# Fitting a helical minibinder to a Maricaulis DUF6438 protein

The DUF6438 domain-containing protein from Maricaulis presents a chemically mixed site. Its strands and loops place aromatic rings beside small polar side chains and charged groups. A binder has to cover the nonpolar surface while compensating polar atoms for the water it displaces, and it has to do both from the fixed geometry of its own fold.

Target sequence: MIRHSLSALLLAAGLSACAATSGPAAPDTYRAISVTETPCFGFCPAYTITVTPDDRYVLEARSHTQTQGRTTGALEAGSFARMTAVLEREDAASLPVSIDTQDGDTCPLWHTDAPGYELSIARVNGRQDVSWYRGCSGHPAIERLERISDELRAQYDYDTLIAVER

Starting design, a 74-residue minibinder: QSEQEEFEFMMEFMEEFFEENFEEYLEEGMTLQEFFEQFMEQYAEAGGNTVNERRIKRYFQQYAHKYMKKLAQQ

A model of the two together, with the target as the first chain:
């Protein structure tokens, strides 16, 4: 390819732009992102965490968490922007209001004794709430919700702040 | 008693139990299993039918999800 060196310069410029910034800025429409995970009969951490554009969190840790009670702190710079990027990539705005009812059209497969997952997205023009019972499977939105939950956890540092590990 | 009457009693008792106890349960750091055991004791004392514990436990967890959802919306 005659333009391999120019493509390498563009890649280097792209890498320089990424390295020179604290990450992509969050779209101005996002005010806050909250995740709630509910109890199960096993050892599921139950908590609510709210993250704001300043990369700060408020954690209400309820049970099976490293600590209990309300804590606040800072996340890695750019964490909120990366959370909004996950939501934009997965088209979170199109998620159903709920997939938490034992109903064959909504939840073709249903497993008992799983926790619930609540995603709350505060935007300048209103709030979107998505309720997912993790024992519900087979709904077309669930693969998106699984990716959203896993990737948001990485950004709000679930393993450090919430998970009970050795 | 009829199965319908037993079910209605269980659901009414469970709703009152959650309304009265859910916030304290969270504040005290109880496990859901401990909270369920407290419910079962009080339900039995009130004359509730405890034979189908698995069914009761399923509804109990649904109420726990409902009340956590309410808290998330504050």
């Amino acid at each position: 390819m005659i333009r391999h060196s120019l493509s390498a310069l563009l890649l280097a410029a792209g890498l320089s732009a990424c390295a020179a910034t604290s990450g992509p800025a969050a779209p101005d429409t996002y005010r806050a992102i909250s995740v709630t995970e509910t109890p199960c009969f096993g050892f599921c951490p139950a908590y609510t965490i709210t993250v704001t554009p300043d990369d700060r969190y408020v954690l209400e840790a309820r049970s099976h968490t490293q600590t209990q009670g309300r804590t606040t702190g800072a996340l890695e710079a750019g964490s909120f922007a990366r959370m909004t990027a996950v939501l934009e990539r997965e088209d979170a705005a199109s998620l159903p209001v709920s997939i938490d009812t034992q109903d064959g059209d909504t939840c073709p497969l249903w497993h008992t004794d799983a926790p619930g997952y609540e995603l709350s997205i505060a935007r300048v023009n209103g709030r979107q709430d998505v309720s997912w019972y993790r024992g519900c499977s087979g709904h077309p939105a669930i693969e998106r919700l699984e990716r959203i939950s896993d990737e948001l956890r990485a950004q709000y540092d679930y393993d450090t702040l919430i998970a009970v590990e050795r | 008693q009829s199965e319908q009457e037993e079910f209605e009693f269980m659901m009414e008792f469970m709703e009152e139990f959650f309304e009265e106890n859910f916030e304290e349960y969270l504040e005290e750091g109880m496990t859901l299993q401990e909270f369920f055991e407290q419910f079962m004791e009080q339900y039995a004392e009130a004359g509730g039918n405890t034979v189908n514990e698995r069914r009761i436990k399923r509804y109990f967890q649904q109420y726990a999800h409902k009340y956590m959802k309410k808290l998330a919306q504050q």

All structures and outcomes described here came from prediction, and none reflects a measured affinity.

In the starting model, the binder's Leu32, Gln33 and Phe36 in helix 2, together with Lys57 and Gln61 in helix 3, gathered around target Phe41. Farther along helix 3, His65, Met68, Lys69 and Ala72 lay against the target's strands, while Leu26 in helix 1 touched target Arg62. Each round introduced one or two mutations into the best design so far and was judged against that design.

## Round 1: R58Y

The R58Y mutation in helix 3 was computed to be favorable. The binder's Arg58 had only grazed target Gln102 and Thr112, whereas Tyr58 packed against Gln102 and Trp110 and hydrogen-bonded to the Gln102 backbone. Tyrosine probably suited this patch because it combines a broad ring for packing with a polar hydroxyl. Elsewhere, binder Leu71 gained contact with target Arg62, and binder Gln61 lost its hydrogen bond to the backbone of target Pro39. R58Y was carried forward.

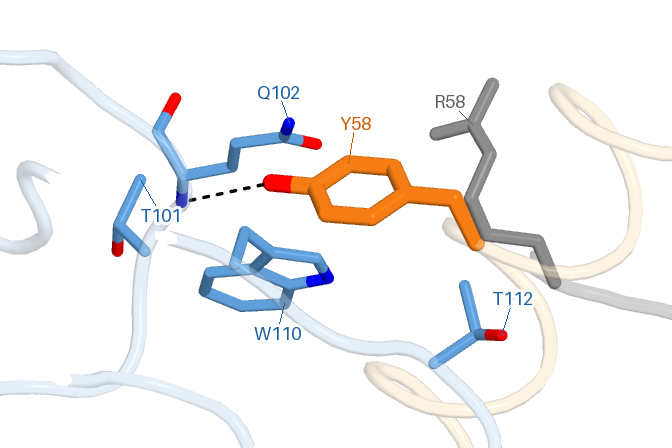
R58Y is shown with the old side chain in gray, the new one in orange, and target Thr101, Gln102, Trp110 and Thr112 in blue. Each close-up shows one of several predicted models, with close polar atoms joined by dashes; the text follows the consensus of the predictions, so the two can differ.

## Round 2: L32Y and Y58M

Combining L32Y in helix 2 with Y58M in helix 3 was computed to be strongly unfavorable. Binder Leu32 had rested on target Pro39, Cys40 and Phe41, and the variant could not be placed reliably on the target. Tyrosine may have crowded that loop, while methionine removed the ring and hydroxyl at position 58. The two effects could not be separated, and neither mutation was kept.

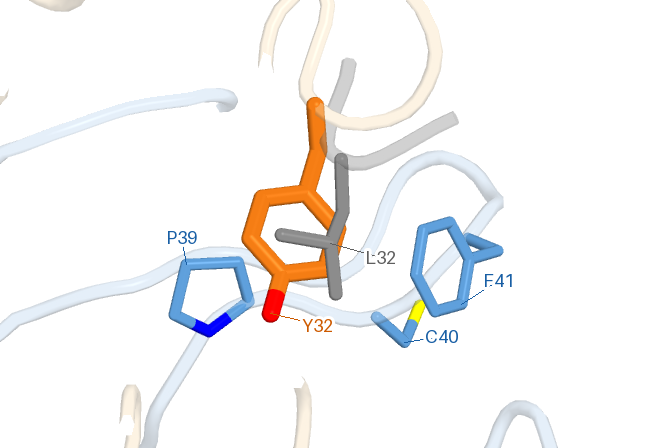
L32Y is shown beside target Pro39, Cys40 and Phe41.

## Round 3: K57L

K57L, in helix 3, was computed to be unfavorable and was discarded. Binder Lys57 had packed against target Phe41, and the leucine variant had no dependable binding geometry. Lysine can lay its methylene groups along a ring while keeping its charge in water, an arrangement that the shorter, branched leucine may have been unable to reproduce.

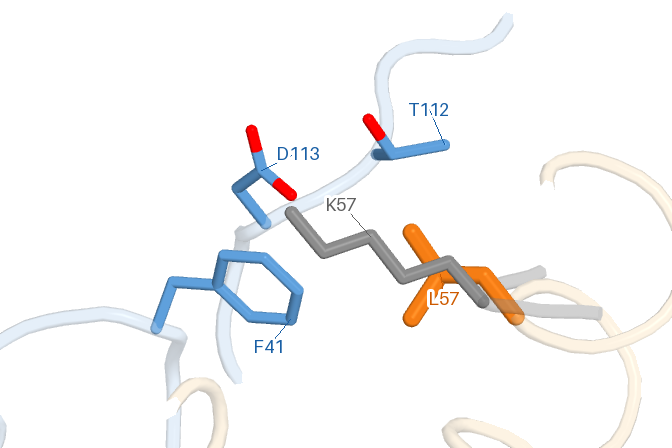
K57L is shown with target Phe41, Thr112 and Asp113.

## Round 4: L26K

In helix 1, L26K was computed to be highly unfavorable. Binder Leu26 had packed against target Arg62, so the mutation put a positive charge near another positive charge. Repulsion was a plausible cause, although the variant's placement was too uncertain to show it. Leucine stayed.

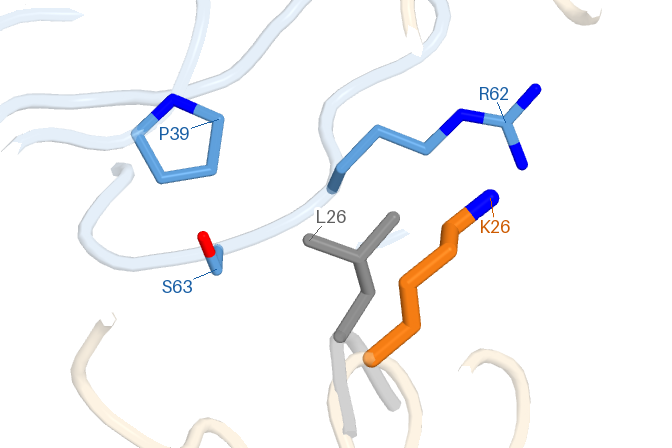
The L26K variant is laid onto the earlier design's pose, near target Pro39, Arg62 and Ser63.

## Round 5: L32W and M68R

The pair L32W and M68R was computed to be very unfavorable and was dropped. Binder Met68, in helix 3, had covered target Thr36, Thr38, Pro39, Ala46, Tyr47 and Arg62. No credible complex emerged for the variant. Arginine could have brought a charge onto this largely uncharged patch and close to Arg62, or tryptophan could have overfilled the space Leu32 had occupied beside target Phe41.

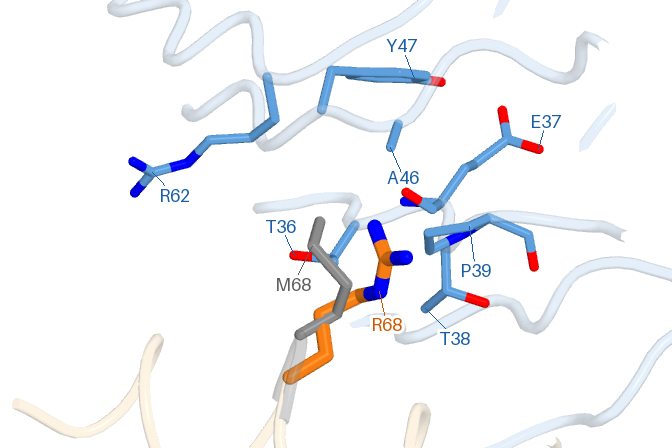
M68R is shown on the earlier design's pose, with target Thr36, Thr38, Pro39, Ala46, Tyr47 and Arg62.

## Round 6: L32R and Q73N

L32R with Q73N was computed to be markedly unfavorable, and both were rejected. The binder's Gln73, near the end of helix 3, had scarcely reached target Arg127, while Leu32 had sat against the nonpolar Pro39 to Phe41 stretch. A charge at position 32 seemed the likelier problem, but the paired change and an unresolved pose left that unproven.

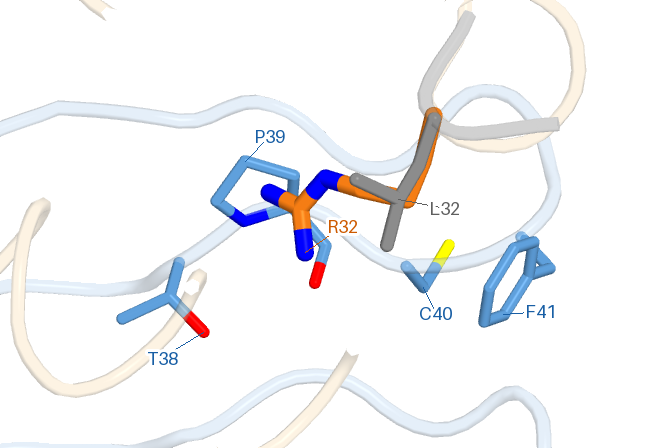
L32R is overlaid on the earlier design's pose beside target Thr38, Pro39, Cys40 and Phe41.

## Round 7: L32N

On its own, L32N was computed to be strongly unfavorable. Asparagine branches at the same carbon as leucine, but it offered a polar amide where the binder had presented hydrocarbon to target Pro39, Cys40 and Phe41. The variant found no convincing position, consistent with a need for close nonpolar packing there, and it was set aside.

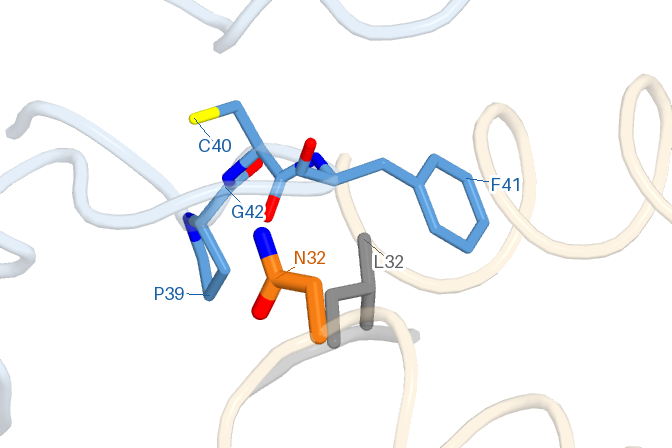
The L32N variant is placed on the earlier design's pose, with target Pro39, Cys40, Phe41 and Gly42.

## Round 8: M68G

M68G was computed to be unfavorable by a wide margin and was not retained. Glycine removed the binder side chain that had spanned the target from Thr36 and Pro39 across to Tyr47, and the model no longer settled on the site. Lost packing was a likely cause, perhaps compounded by glycine's tendency to destabilize helices.

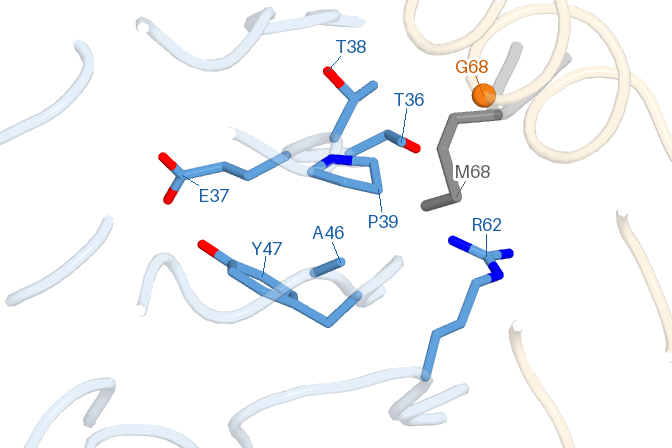
M68G is shown facing target Thr36, Thr38, Pro39, Ala46, Tyr47 and Arg62.

## Round 9: M68A

M68A was also computed to be highly unfavorable, so Met68 remained. Once again the binder's placement was uncertain. Because alanine favors helices, backbone flexibility alone was a poor explanation for both truncations. More probably, a methyl group could not fill the space over target Thr38, Pro39 and Ala46 as the long, pliable methionine had.

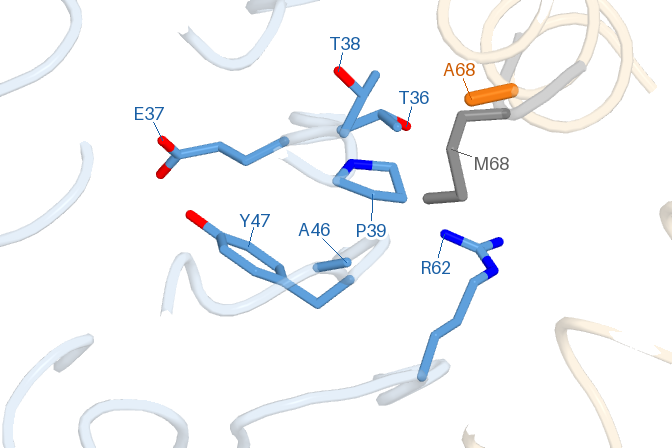
M68A is shown with target Thr36, Thr38, Pro39, Ala46, Tyr47 and Arg62.

## Round 10: L32I

The isomeric mutation L32I was computed to be very unfavorable and was discarded. No trustworthy pose replaced the one in which binder Leu32 had met target Pro39, Cys40 and Phe41. Isoleucine preserves size and hydrophobicity but branches nearer the backbone, suggesting that this position depended on shape as well as nonpolar character.

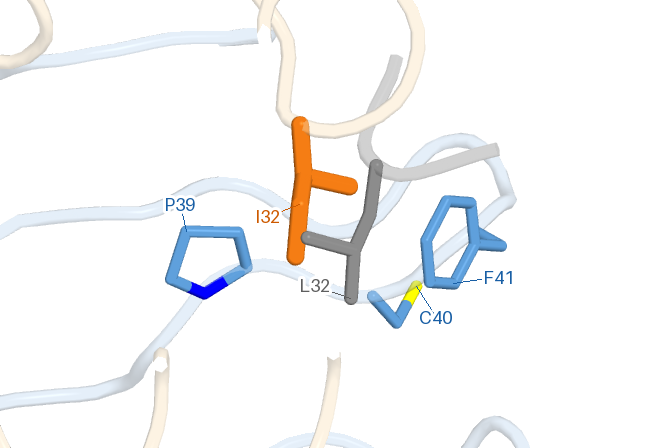
L32I is shown against target Pro39, Cys40 and Phe41.

## Round 11: H65Q

H65Q, in helix 3, was computed to be strongly favorable. Binder His65 had packed on target Thr38, Gly116 and Glu118, forming hydrogen bonds with Glu118 and Ser131. Gln65 retained the Thr38 and Gly116 packing and the Glu118 bond, but exchanged the Ser131 bond for one to the backbone of Trp132. Its flexible amide, both a donor and an acceptor, may have matched the strands better than a rigid imidazole. Binder Gln61 also recovered its bond to the target Pro39 backbone. H65Q joined R58Y in the best design so far.

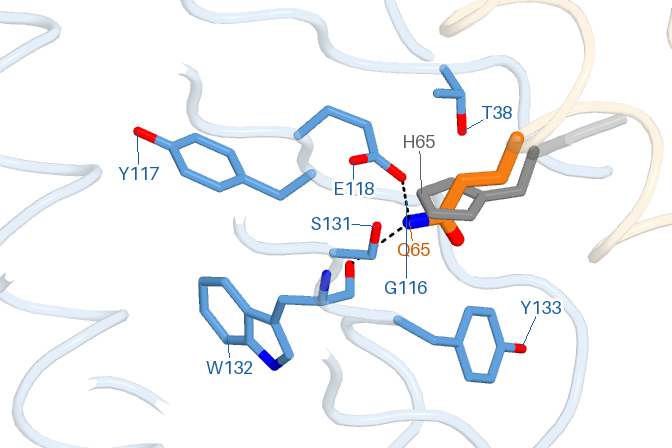
H65Q is shown among target Thr38, Gly116, Tyr117, Glu118, Ser131, Trp132 and Tyr133.

## Round 12: Q33N

Shortening a helix 2 side chain through Q33N was computed to be markedly unfavorable. Binder Gln33 had leaned on target Phe41, and the variant yielded no reliable complex. With one methylene fewer, asparagine may have fallen short of the ring, and it is also a poorer helix former. Glutamine was retained.

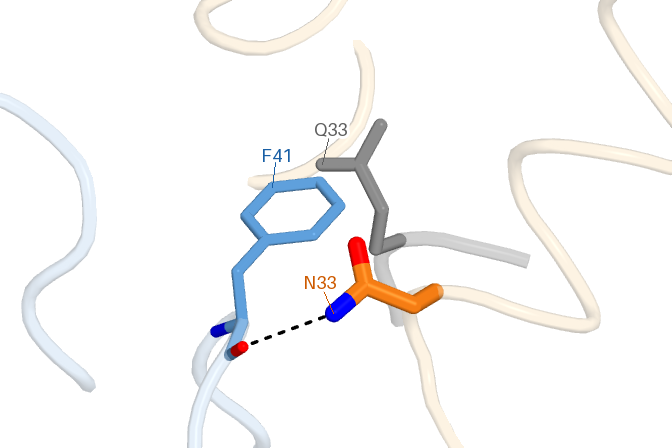
Q33N is shown next to target Phe41.

## Round 13: Q65D and L71M

Together, Q65D and L71M in helix 3 were computed to be highly unfavorable, and neither was adopted. Binder Gln65 had hydrogen-bonded to target Glu118 and the Trp132 backbone, while Leu71 had packed on target Arg62. Aspartate is shorter, lacks the amide donor and would be expected to repel Glu118. With the pose undetermined, however, a contribution from methionine could not be excluded.

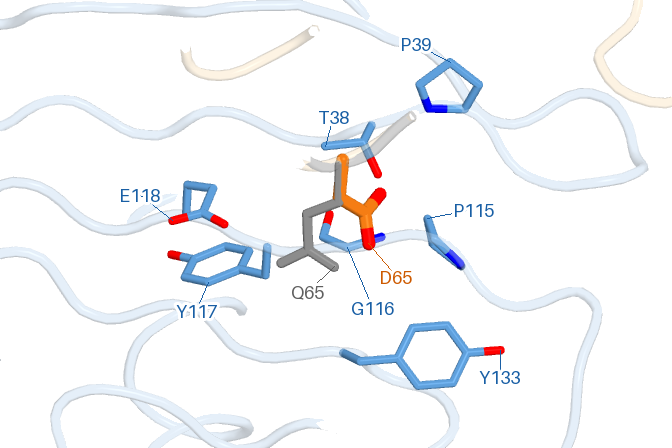
Q65D is laid onto the earlier design's pose, near target Thr38, Gly116, Tyr117, Glu118 and Tyr133.

## Round 14: Y25S and Q61R

Y25S in helix 1 and Q61R in helix 3 were jointly computed to be favorable. Binder Tyr25 had packed on target Pro39, whereas Ser25 made no lasting contact. Arg61 kept the packing on target Phe41 and Tyr133 but lacked Gln61's hydrogen bonds to the Pro39 and Ala114 backbones.

The new contacts appeared elsewhere. Binder Phe22 and Leu26 now packed on target Pro39, and binder Glu23 formed a salt bridge with target Arg62, which binder Met68 no longer touched. Removing the bulky tyrosine may have let helix 1 seat differently, but neither mutation could be credited alone. Both were carried forward.

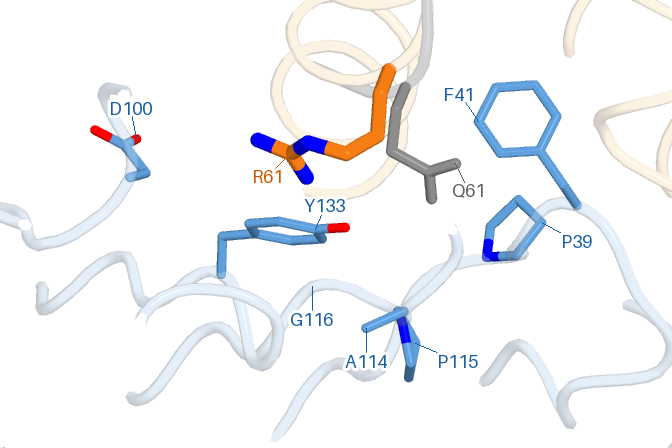
Q61R is shown with target Pro39, Phe41, Asp100, Ala114 and Tyr133.

## Round 15: L26W and T31K

L26W in helix 1, paired with T31K in the following loop, was computed to be strongly unfavorable. Binder Trp26 still packed on target Arg62 and added a hydrogen bond to it through the backbone, but lost Leu26's contact with Pro39. Lys31 touched target His64 instead of Gly42 and Phe43, where Thr31 had rested. The binder also lost its Phe22 packing, its Glu23 salt bridge and the backbone hydrogen bond from Gly29 to target His64. One or both larger side chains probably unsettled this region, and the pair was rejected.

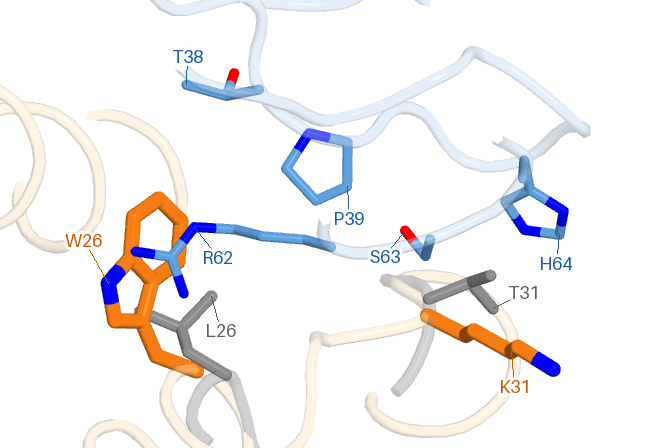
L26W and T31K are shown with the old binder laid onto the new pose, near target Thr38, Pro39, Arg62, Ser63 and His64.

## Round 16: Y58L

Y58L was computed to be very unfavorable and was dropped. Where binder Tyr58 had packed and hydrogen-bonded, leucine merely brushed target Gln102, Trp110 and Thr112. The pose shifted, and the distant contacts of binder Phe22, Glu23 and Gly29 disappeared. Tyrosine's reach and hydroxyl may therefore have helped orient the whole binder.

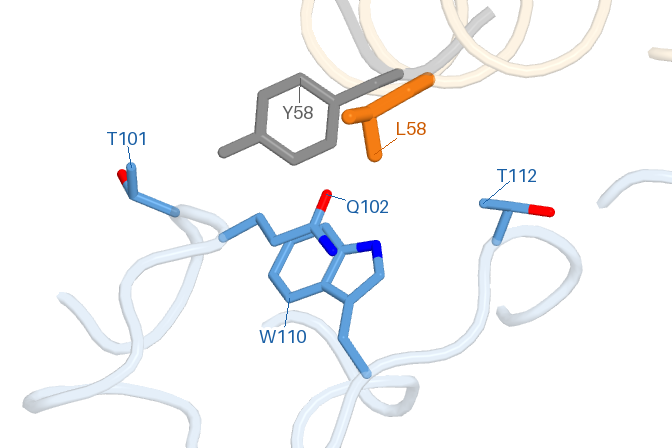
Y58L is shown beside target Thr101, Gln102, Trp110 and Thr112.

## Round 17: Q33V and Y58T

The combination of Q33V and Y58T was computed to be unfavorable to a large degree. Binder Val33 still touched target Phe41. Thr58 packed on target Trp110 but lost Gln102, its hydroxyl presumably too near the helix to replace tyrosine's. Binder Met68 regained target Arg62, while Leu26, Gly29 and Thr31 lost contact with target Pro39, His64 and Gly42, respectively. Position 58 was a plausible culprit, though valine's share was unknown. Neither mutation was kept.

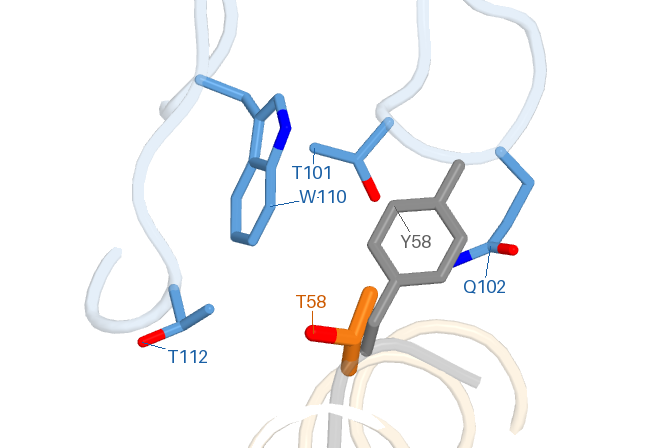
Y58T is shown with target Thr101, Gln102, Trp110 and Thr112.

## Round 18: R61K

Although it conserved charge, R61K was computed to be highly unfavorable. Binder Arg61 had packed on target Phe41 and Tyr133, whereas lysine touched Thr112 instead. Binder Gly29 lost its bond to target His64, and binder Thr31 and Gln65 lost their packing on target Gly42 and Glu118. Arginine's flat guanidinium, like glutamine's planar amide before it, may have suited the aromatic surroundings better than lysine's amine. Arg61 stayed.

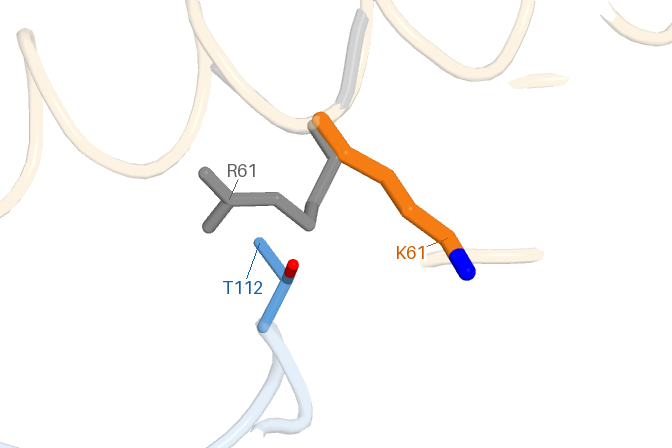
R61K is shown near target Thr112, with the old binder laid onto the new pose.

## The resulting design

The best design overall arose in round 14 and carried Y25S, R58Y, Q61R and H65Q. It was computed to be far more favorable than the starting design, with a confidently predicted interface.

Final sequence: QSEQEEFEFMMEFMEEFFEENFEESLEEGMTLQEFFEQFMEQYAEAGGNTVNERRIKYYFRQYAQKYMKKLAQQ

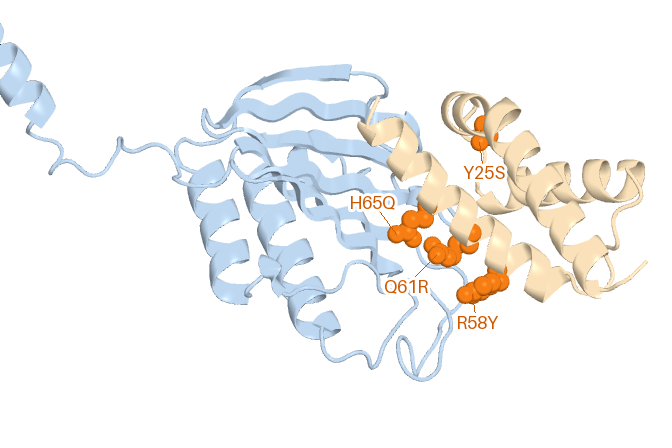
The final complex is shown with the target in pale blue, the binder in pale orange, and side chains that differ from the start as orange spheres.

## What the predictions favored at this site

The predictions favored a closely fitted enclosure of the target's Pro39 to Phe41 stretch. Binder Leu32 packed there and made a backbone-to-backbone hydrogen bond with Cys40, while Gln33, Phe36, Lys57 and Arg61 surrounded Phe41. Position 32 called for leucine's nonpolar shape, positions 33 and 57 for long side chains with polar tips, and position 61 for arginine over lysine.

Along helix 3, the models preferred Tyr58, an aromatic residue able to reach target Trp110 and the Gln102 backbone. They favored a neutral amide at position 65, where glutamine finally bonded to target Glu118 and the Tyr117 and Trp132 backbones, and a long nonpolar side chain at position 68 to cover target Thr38, Pro39 and Ala46. In helix 1, Phe22 and Leu26 covered target Pro39 and Glu23 paired with target Arg62, in a design with a small residue at position 25.

The predictions argued against truncating Met68, replacing Tyr58 with leucine, or putting lysine at position 26 beside target Arg62. Less certainly, since they were tested only in pairs, they discouraged acid near target Glu118 and added bulk at positions 26, 31 and 32. Even similar side chains were disfavored at positions 32, 33 and 61, so the models favored matching reach and shape as closely as charge and polarity.